# A minibinder on the strands and loops of a DUF861 protein

The binder covered a surface of mixed character on its target, the DUF861 domain-containing protein of Pigmentiphaga aceris. A loop offered leucine and alanine for hydrophobic packing, while neighboring strands set small residues and a methionine among arginines. Every structure and binding outcome described here came from computation, and none was measured.

Target sequence: MPVTVLSQTSTVALPEDGPLLASLTDPASRTGTLHIPLEGAGDNRTGVWECTPGRFARQLKNAELMHIVAGSCTFTPEGGEPHAISAGDTLFFPAHTRGMWEIHQTLRKVFVVFADIPEQ

Starting minibinder, 91 residues: MEIVVVEKVINYDDSTKLSDVYNALEKIVNDNLAKGKGVDLRLKITFNLQGKTTRRRLSKIIKNQGHFIGFMVDFVALLAEALGLDFSDEH

Modelled complex:
């Protein structure tokens, strides 16, 4: 089984996804995503994601571990208190986390989306 | 807490901006919350997008801003369905 290296994640070019449908700001937040398949990781998905400044409401259907490599944002969970997030932070979001994202400086993350974590 | 029922009909077409819908609904919710009142927010939505018509309903009792955030997550999910998109935070 090979070791996979996610090289230079803070700067690697990402395929563009375009404007975010849910964006509440003008111009809309734009995202980019590089999917990195991992041999031996089953249905778990990994990659690098980037999002430009803007505000949007979103649900994470699957549990997700995020390591922030650049930028800053505020995430306010539904019914909870805002969390300030910046480069260097690592975060775990349970499945079905809902809330408001506000991207202040273009945010770039390395992520793992976990398949098959039961809903609690 | 007193709950005010608010019923709205929304026509969402290719020219409609989500931010305009969000801001209009947020104002209704915030005006009532400032008076100490919650909102039973009930929408009948007609999406006329890309030549296709889809009708949906969305309703939720909103007692604080967090409940409104959740309401809008649900609204965007309905919008994505109307556009034939997979609206998830899967990458």
């Amino acid at each position: 089984m090979p070791v996979t290296v996610l090289s230079q994640t803070s700067t690697v070019a990402l395929p563009e996804d375009g404007p975010l449908l849910a964006s509440l700001t003008d111009p809309a937040s734009r995202t980019g995503t590089l999917h990195i398949p991992l041999e031996g990781a089953g249905d778990n998905r990994t990659g690098v994601w980037e999002c430009t400044p803007g505000r949007f409401a979103r649900q994470l259907k699957n549990a997700e571990l995020m390591h922030i490599v650049a930028g800053s944002c505020t995430f306010t969970p539904e019914g909870g208190e805002p969390h300030a997030i910046s480069a260097g932070d690592t975060l775990f979001f349970p499945a079905h986390t809902r809330g408001m994202w506000e991207i202040h400086q273009t945010l770039r993350k390395v992520f793992v989306v976990f398949a098959d974590i039961p809903e609690q | 807490m007193e709950i005010v029922v608010v019923e709205k009909v929304i026509n969402y077409d290719d020219s409609t901006k989500l931010s305009d819908v969000y801001n209009a609904l947020e104002k209704i919710v915030n005006d009532n919350l400032a008076k100490g009142k919650g909102v039973d927010l009930r929408l009948k939505i007609t999406f006329n997008l890309q030549g296709k018509t889809t009708r949906r309903r969305l309703s939720k009792i909103i007692k604080n801003q967090g409940h409104f955030i959740g309401f809008m997550v649900d609204f965007v999910a309905l919008l994505a369905e109307a556009l034939g998109l997979d609206f998830s935070d899967e990458h």

The binder's first helix lay against Ala22 and Leu24 of the target loop. Its second helix crossed the target strands bearing Ala57 and Arg98, and its tail reached the target's Trp49 and Phe111. Each round was built on, and compared with, the best design so far, called the parent sequence.

## The faces of the two helices

In the first round, proline in place of Tyr22 was predicted to render the binder far less potent at binding the target. The tyrosine had rested against the target's Leu24 and Met100, and the variant could not be placed with confidence. Proline lacks a backbone amide hydrogen, so it probably disturbed the first helix as well as removing the aromatic ring.

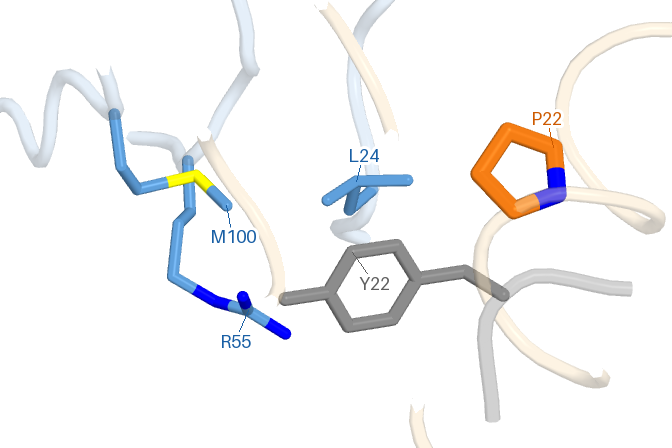
Proline in place of Tyr22, overlaid on the parent's pose by target Leu24, Arg55 and Met100, with the old side chain gray, the new one orange and target residues blue. Only one of the repeated predictions is pictured each time, with dashes for its possible hydrogen bonds; the description keeps to bonds found in a majority of the models.

Serine in place of Gly66 greatly weakened the predicted affinity. This glycine of the second helix had only grazed the target's Glu78 and Gly79, yet no reliable complex emerged without it. Such light contact did not explain the loss, although the position may have had little room for a side chain.

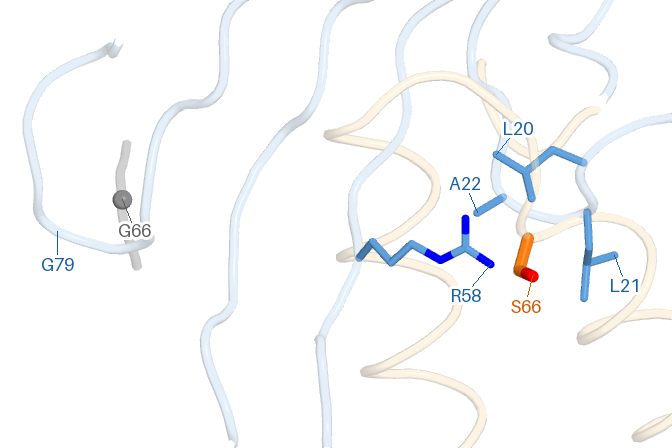
Serine in place of Gly66, overlaid on the parent's pose, with target Leu21, Ala22, Arg58 and Gly79.

The computed effect of alanine in place of Leu18, tyrosine in place of Leu79 and isoleucine in place of Leu85 was severely detrimental. Leu18 had covered the target's Ala22 and Leu24, while Leu79 and, faintly, Leu85 had met its Leu21. The variant had no dependable binding position. Lost hydrophobic cover was a plausible cause, but no single replacement could be blamed.

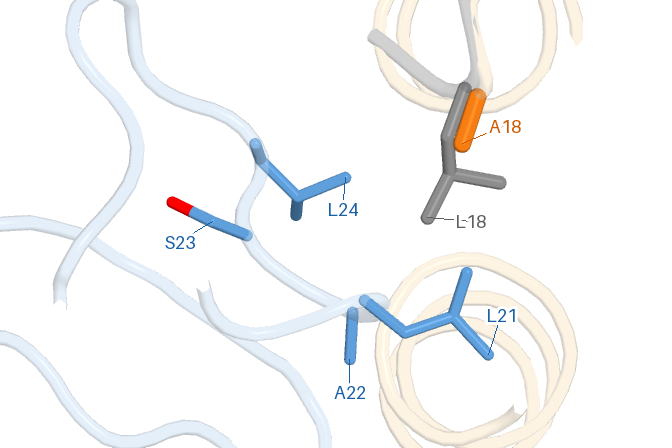
Alanine in place of Leu18, overlaid on the parent's pose beside target Leu21 through Leu24.

Predicted affinity went down with glutamine in place of Tyr22. Glutamine still touched the target's Leu24 and formed a hydrogen bond to its Arg55, but lost its Met100. Gains elsewhere, including a salt bridge from binder Lys17 to target Asp26, did not compensate, which suggested that the broad aromatic surface mattered.

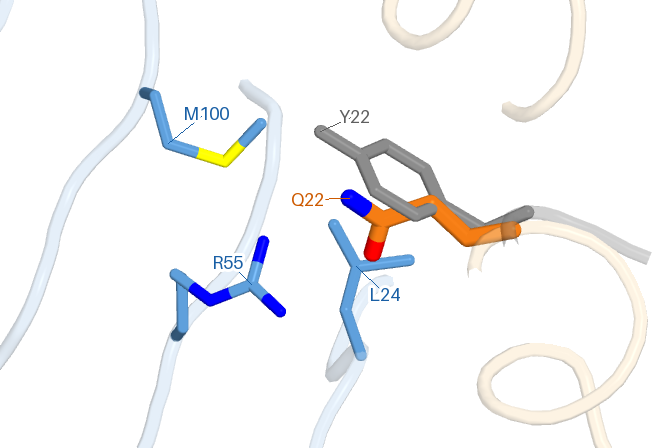
Glutamine in place of Tyr22, with target Leu24, Arg55 and Met100.

A variant with aspartate in place of Ser19, alanine in place of Gly66 and valine in place of Ile69 underperformed the parent sequence by a wide computed margin. Ser19 had adjoined the target's Leu24, and Ile69 its Gly99 and Met100. As with serine at position 66, no trustworthy complex was found, though either of the other replacements could also have been responsible.

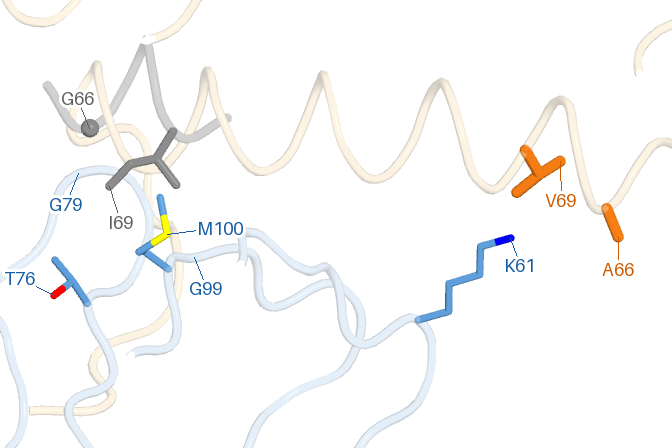
Valine in place of Ile69 and alanine in place of Gly66, overlaid on the parent's pose, with target Thr76, Gly79, Gly99 and Met100.

Phenylalanine in place of Val73 was expected to make the binder much less potent. From the middle of the second helix, valine had nestled among the target's Ala57, Arg58, Gln59 and Arg98. The variant found no convincing position, probably because the ring was too large for a site where helix and strands lay close together.

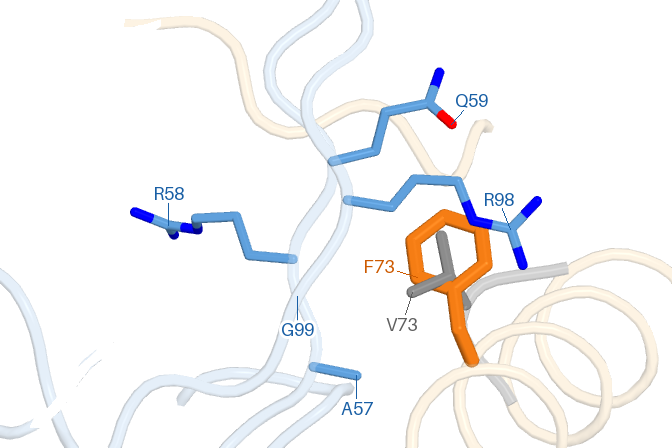
Phenylalanine in place of Val73, with target Ala57, Arg58, Gln59 and Arg98.

Phenylalanine in place of Leu18 weakened the modelled affinity. The ring met the same target residues, Ala22 and Leu24, while the binder's His91 lost a hydrogen bond to target Lys109. The extra bulk found no new partner, and leucine apparently fitted the loop better.

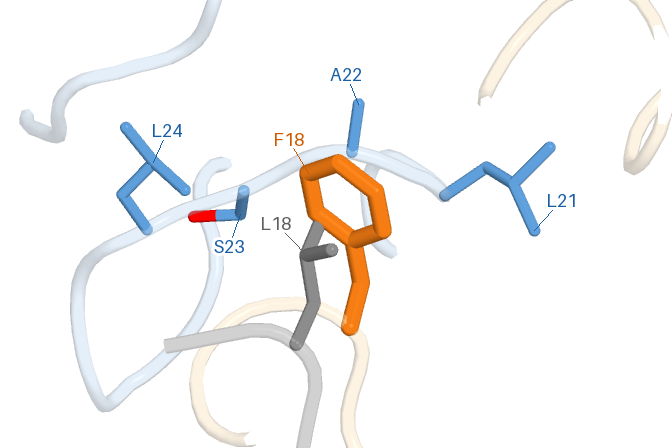
Phenylalanine in place of Leu18, beside target Leu21 through Leu24.

Essentially no effect on affinity was expected from methionine in place of Leu83. Either side chain lay against the target's Leu21, consistent with a tolerance for nonpolar groups of similar size. Binder Phe87 gained contact with target Arg58, but the starting design remained the parent sequence.

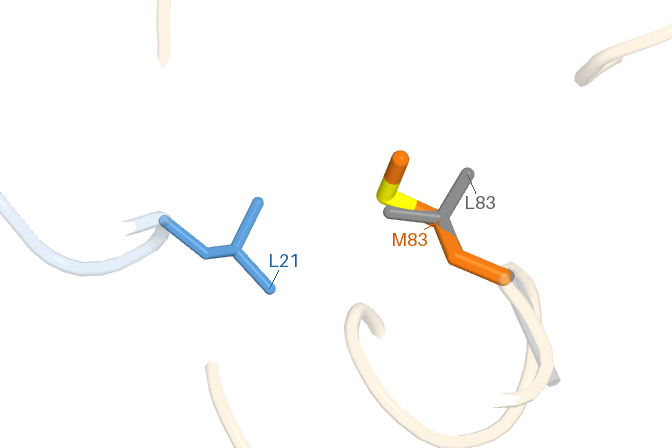
Methionine in place of Leu83, beside target Leu21.

Predicted affinity rose with isoleucine in place of Val73, and the replacement was carried forward. Isoleucine kept the target's Ala57, Arg58 and Arg98 but left its Gln59. The backbone of binder Gly70 gained a hydrogen bond to target Glu78, while binder Ser88 parted from target Lys61. Branched like valine and only one carbon larger, isoleucine seemed to fit where phenylalanine had not.

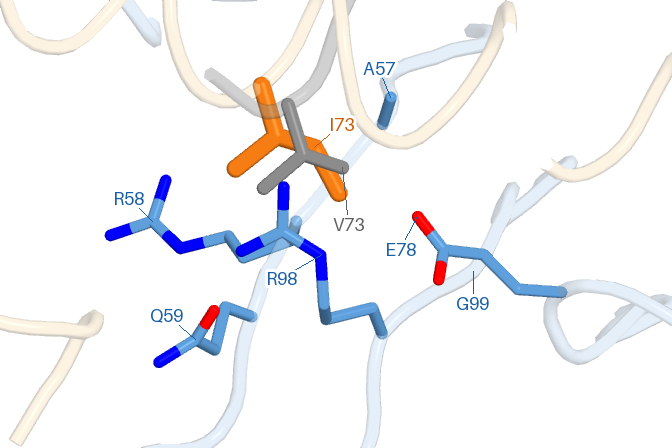
Isoleucine in place of Val73, with target Ala57, Arg58, Gln59, Glu78 and Arg98.

## The tail and the rim of the interface

Lysine in place of Gln50, with tyrosine in place of both Leu79 and Glu90, outperformed the parent sequence in the prediction, and all three were kept. Position 50 had no lasting target contact before or after, and Tyr79 took over the leucine's packing against target Leu21. Glu90 had by then formed a salt bridge with target Arg58, which Tyr90 only brushed.

The first helix and adjoining loop also changed partners. Binder Lys17 paired with target Asp26, Ser19 moved from target Leu24 to Thr25, and Tyr22 exchanged target Met100 for Arg55. In the second helix, Gly70 lost its bond to target Glu78. The benefit may have come from this resettling, and could not be assigned to one replacement.

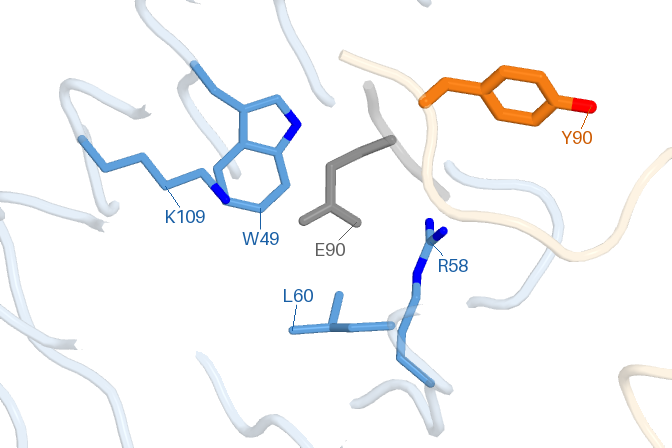
Tyrosine in place of Glu90, with target Trp49, Arg58, Leu60 and Lys109.

Valine in place of Tyr22, tyrosine in place of Val76 and glutamate in place of Ser88 were together predicted to leave the binder far less potent. Val22 retained target Leu24 but lost both packing and hydrogen bonding with target Arg55. Tyr76 extended from target Ala22 to Leu21, which binder Leu83 relinquished, and Glu88 found no stable partner. The result agreed with a preference for tyrosine at position 22 without isolating it.

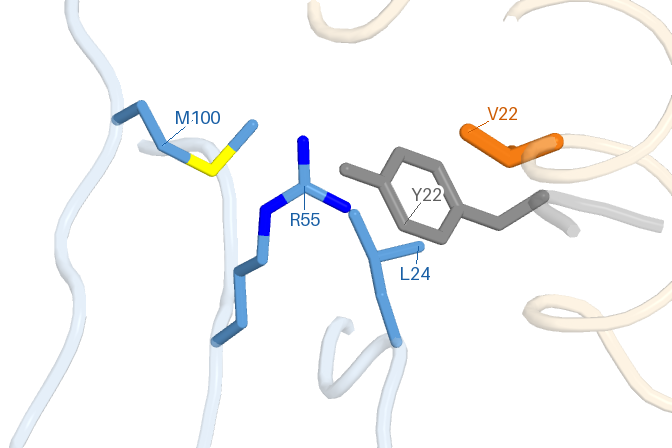
Valine in place of Tyr22, with target Leu24, Arg55 and Met100.

Methionine in place of Ile73, valine in place of Leu83 and tryptophan in place of His91 sharply weakened the computed affinity. Met73 lost the target's Arg58 and Gly99, and the shorter Val83 no longer held its Leu21. Trp91 still lay against target Trp49 but gave up the histidine's hydrogen bonds to target His35, Glu64 and Lys109. Poorer helix packing and lost polar bonds may both have contributed.

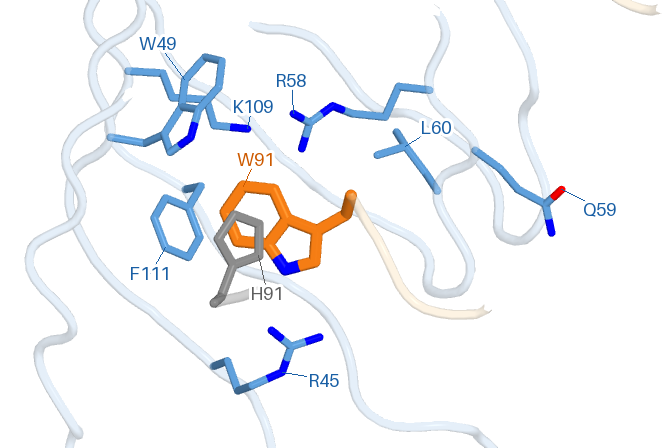
Tryptophan in place of His91, with the parent overlaid on the new pose near target Trp49, Leu60, Lys109 and Phe111.

The predicted effect of glycine in place of Lys17, leucine in place of Glu26 and phenylalanine in place of Met72 was detrimental. Phe72 settled against the target's Leu24 and Ala57, which methionine had scarcely reached. However, the salt bridges from Lys17 to target Asp26 and from Glu26 to target Arg55 disappeared, as did Tyr22's packing against that arginine. The added hydrophobic contact seemingly did not repay these losses.

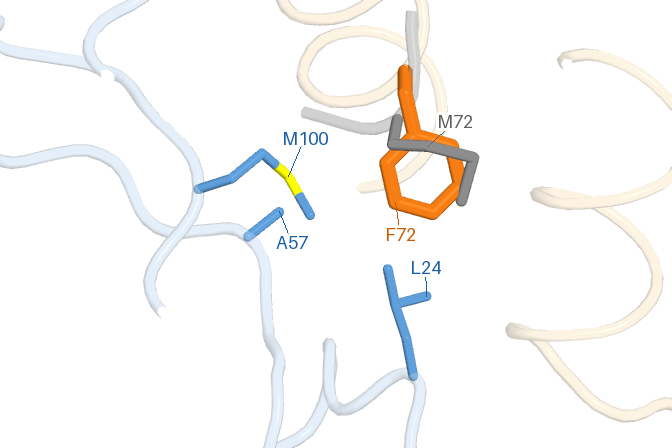
Phenylalanine in place of Met72, with target Leu24, Ala57 and Met100.

## The second helix and its surroundings

Predicted affinity went up with valine in place of Ile73, a return to the original residue that was adopted into the parent sequence. Valine met the same target residues, Ala57, Arg58, Arg98 and Gly99. Binder Lys60 regained a salt bridge with target Glu78, while Val76, Tyr79 and Leu83 eased away from the target loop. The contacts did not clearly explain the reversal, but the preferred size at position 73 apparently depended on the three replacements accepted in between.

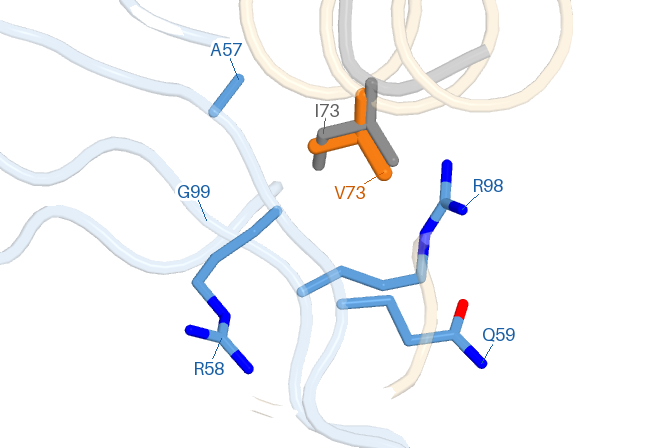
Valine in place of Ile73, with target Ala57, Arg58, Arg98 and Gly99.

The variant with arginine in place of Asn48 roughly matched the parent sequence in modelled binding and was not retained. Neither side chain on this binder strand engaged the target steadily, which probably explained why the added charge mattered little.

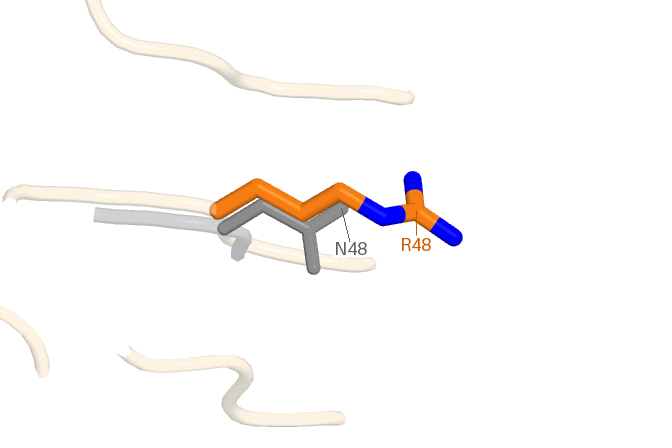
Arginine in place of Asn48, with no target residue near enough to be drawn.

Histidine in place of Ile69, tyrosine in place of Gly70 and glutamine in place of Asp74 were expected to render the binder far less potent. Ile69 had spanned the target's Thr76, Glu78, Gly99 and Met100, of which histidine kept only Met100. Tyr70 leaned on target Glu78, but target Arg98 lost both its hydrogen bond with the glycine backbone and its salt bridge with Asp74. Neutral glutamine could not supply that charge pairing, one of several likely costs.

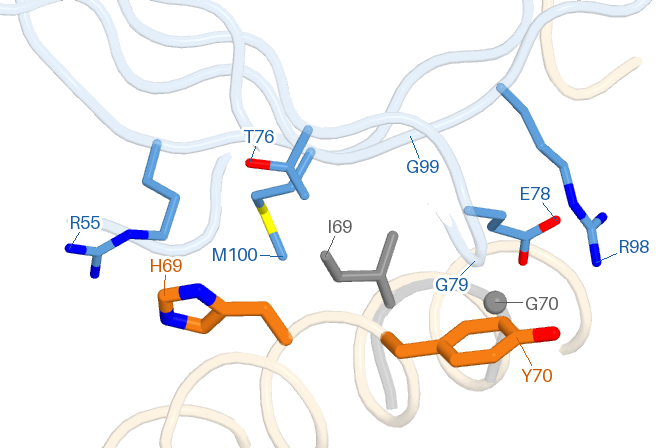
Histidine in place of Ile69 and tyrosine in place of Gly70, with target Thr76, Glu78, Arg98 and Met100.

Histidine in place of Tyr79, methionine in place of Leu83 and phenylalanine in place of Leu85 greatly reduced the predicted affinity. All three positions lost their faint contact with target Leu21, and the binder sat differently on the target. Methionine alone had been tolerated in an earlier parent, so the other replacements, or the combination, were the likelier cause.

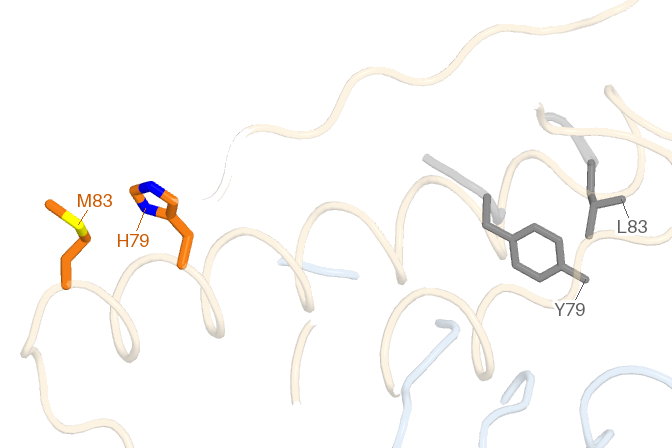
Histidine in place of Tyr79 and methionine in place of Leu83, with the parent overlaid on the new pose and no target residue near enough to be drawn.

## The interface as a whole

The best design came from the round that restored Val73. It differed from the start by Lys50, Tyr79 and Tyr90, and was predicted to bind far better, through a confidently modelled interface.

Final sequence: MEIVVVEKVINYDDSTKLSDVYNALEKIVNDNLAKGKGVDLRLKITFNLKGKTTRRRLSKIIKNQGHFIGFMVDFVALYAEALGLDFSDYH

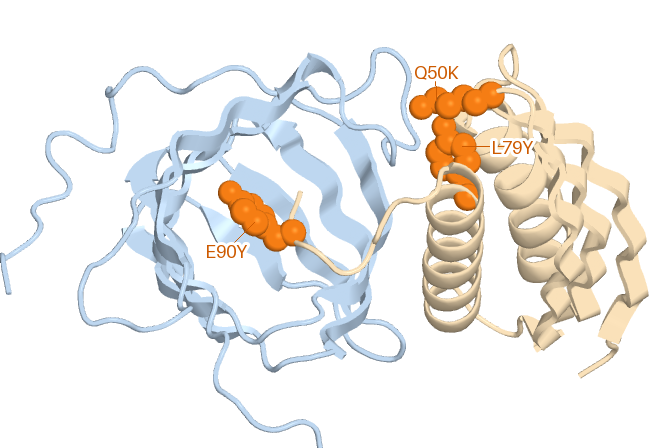
The whole final complex, with the target pale blue, the binder pale orange and side chains that differ from the start as orange spheres.

Against the target's strands, the predictions favored a closely fitting helix: glycines at binder positions 66 and 70, isoleucine at 69, and a compact branched residue at 73, either valine or isoleucine according to context. Along the target loop they favored leucine at 18 and tyrosine at 22. The best model also paired binder Asp74, Lys60 and Lys17 with target Arg98, Glu78 and Asp26, respectively, and gathered the tail rings of Phe87, Tyr90 and His91 around target Arg58, although none of these positions was varied alone.

The predictions disfavored proline or glutamine at binder position 22, serine at 66, and phenylalanine at 18 or 73. They also weighed against combined replacements that added bulk while giving up salt bridges or the hydrogen bonds of the tail.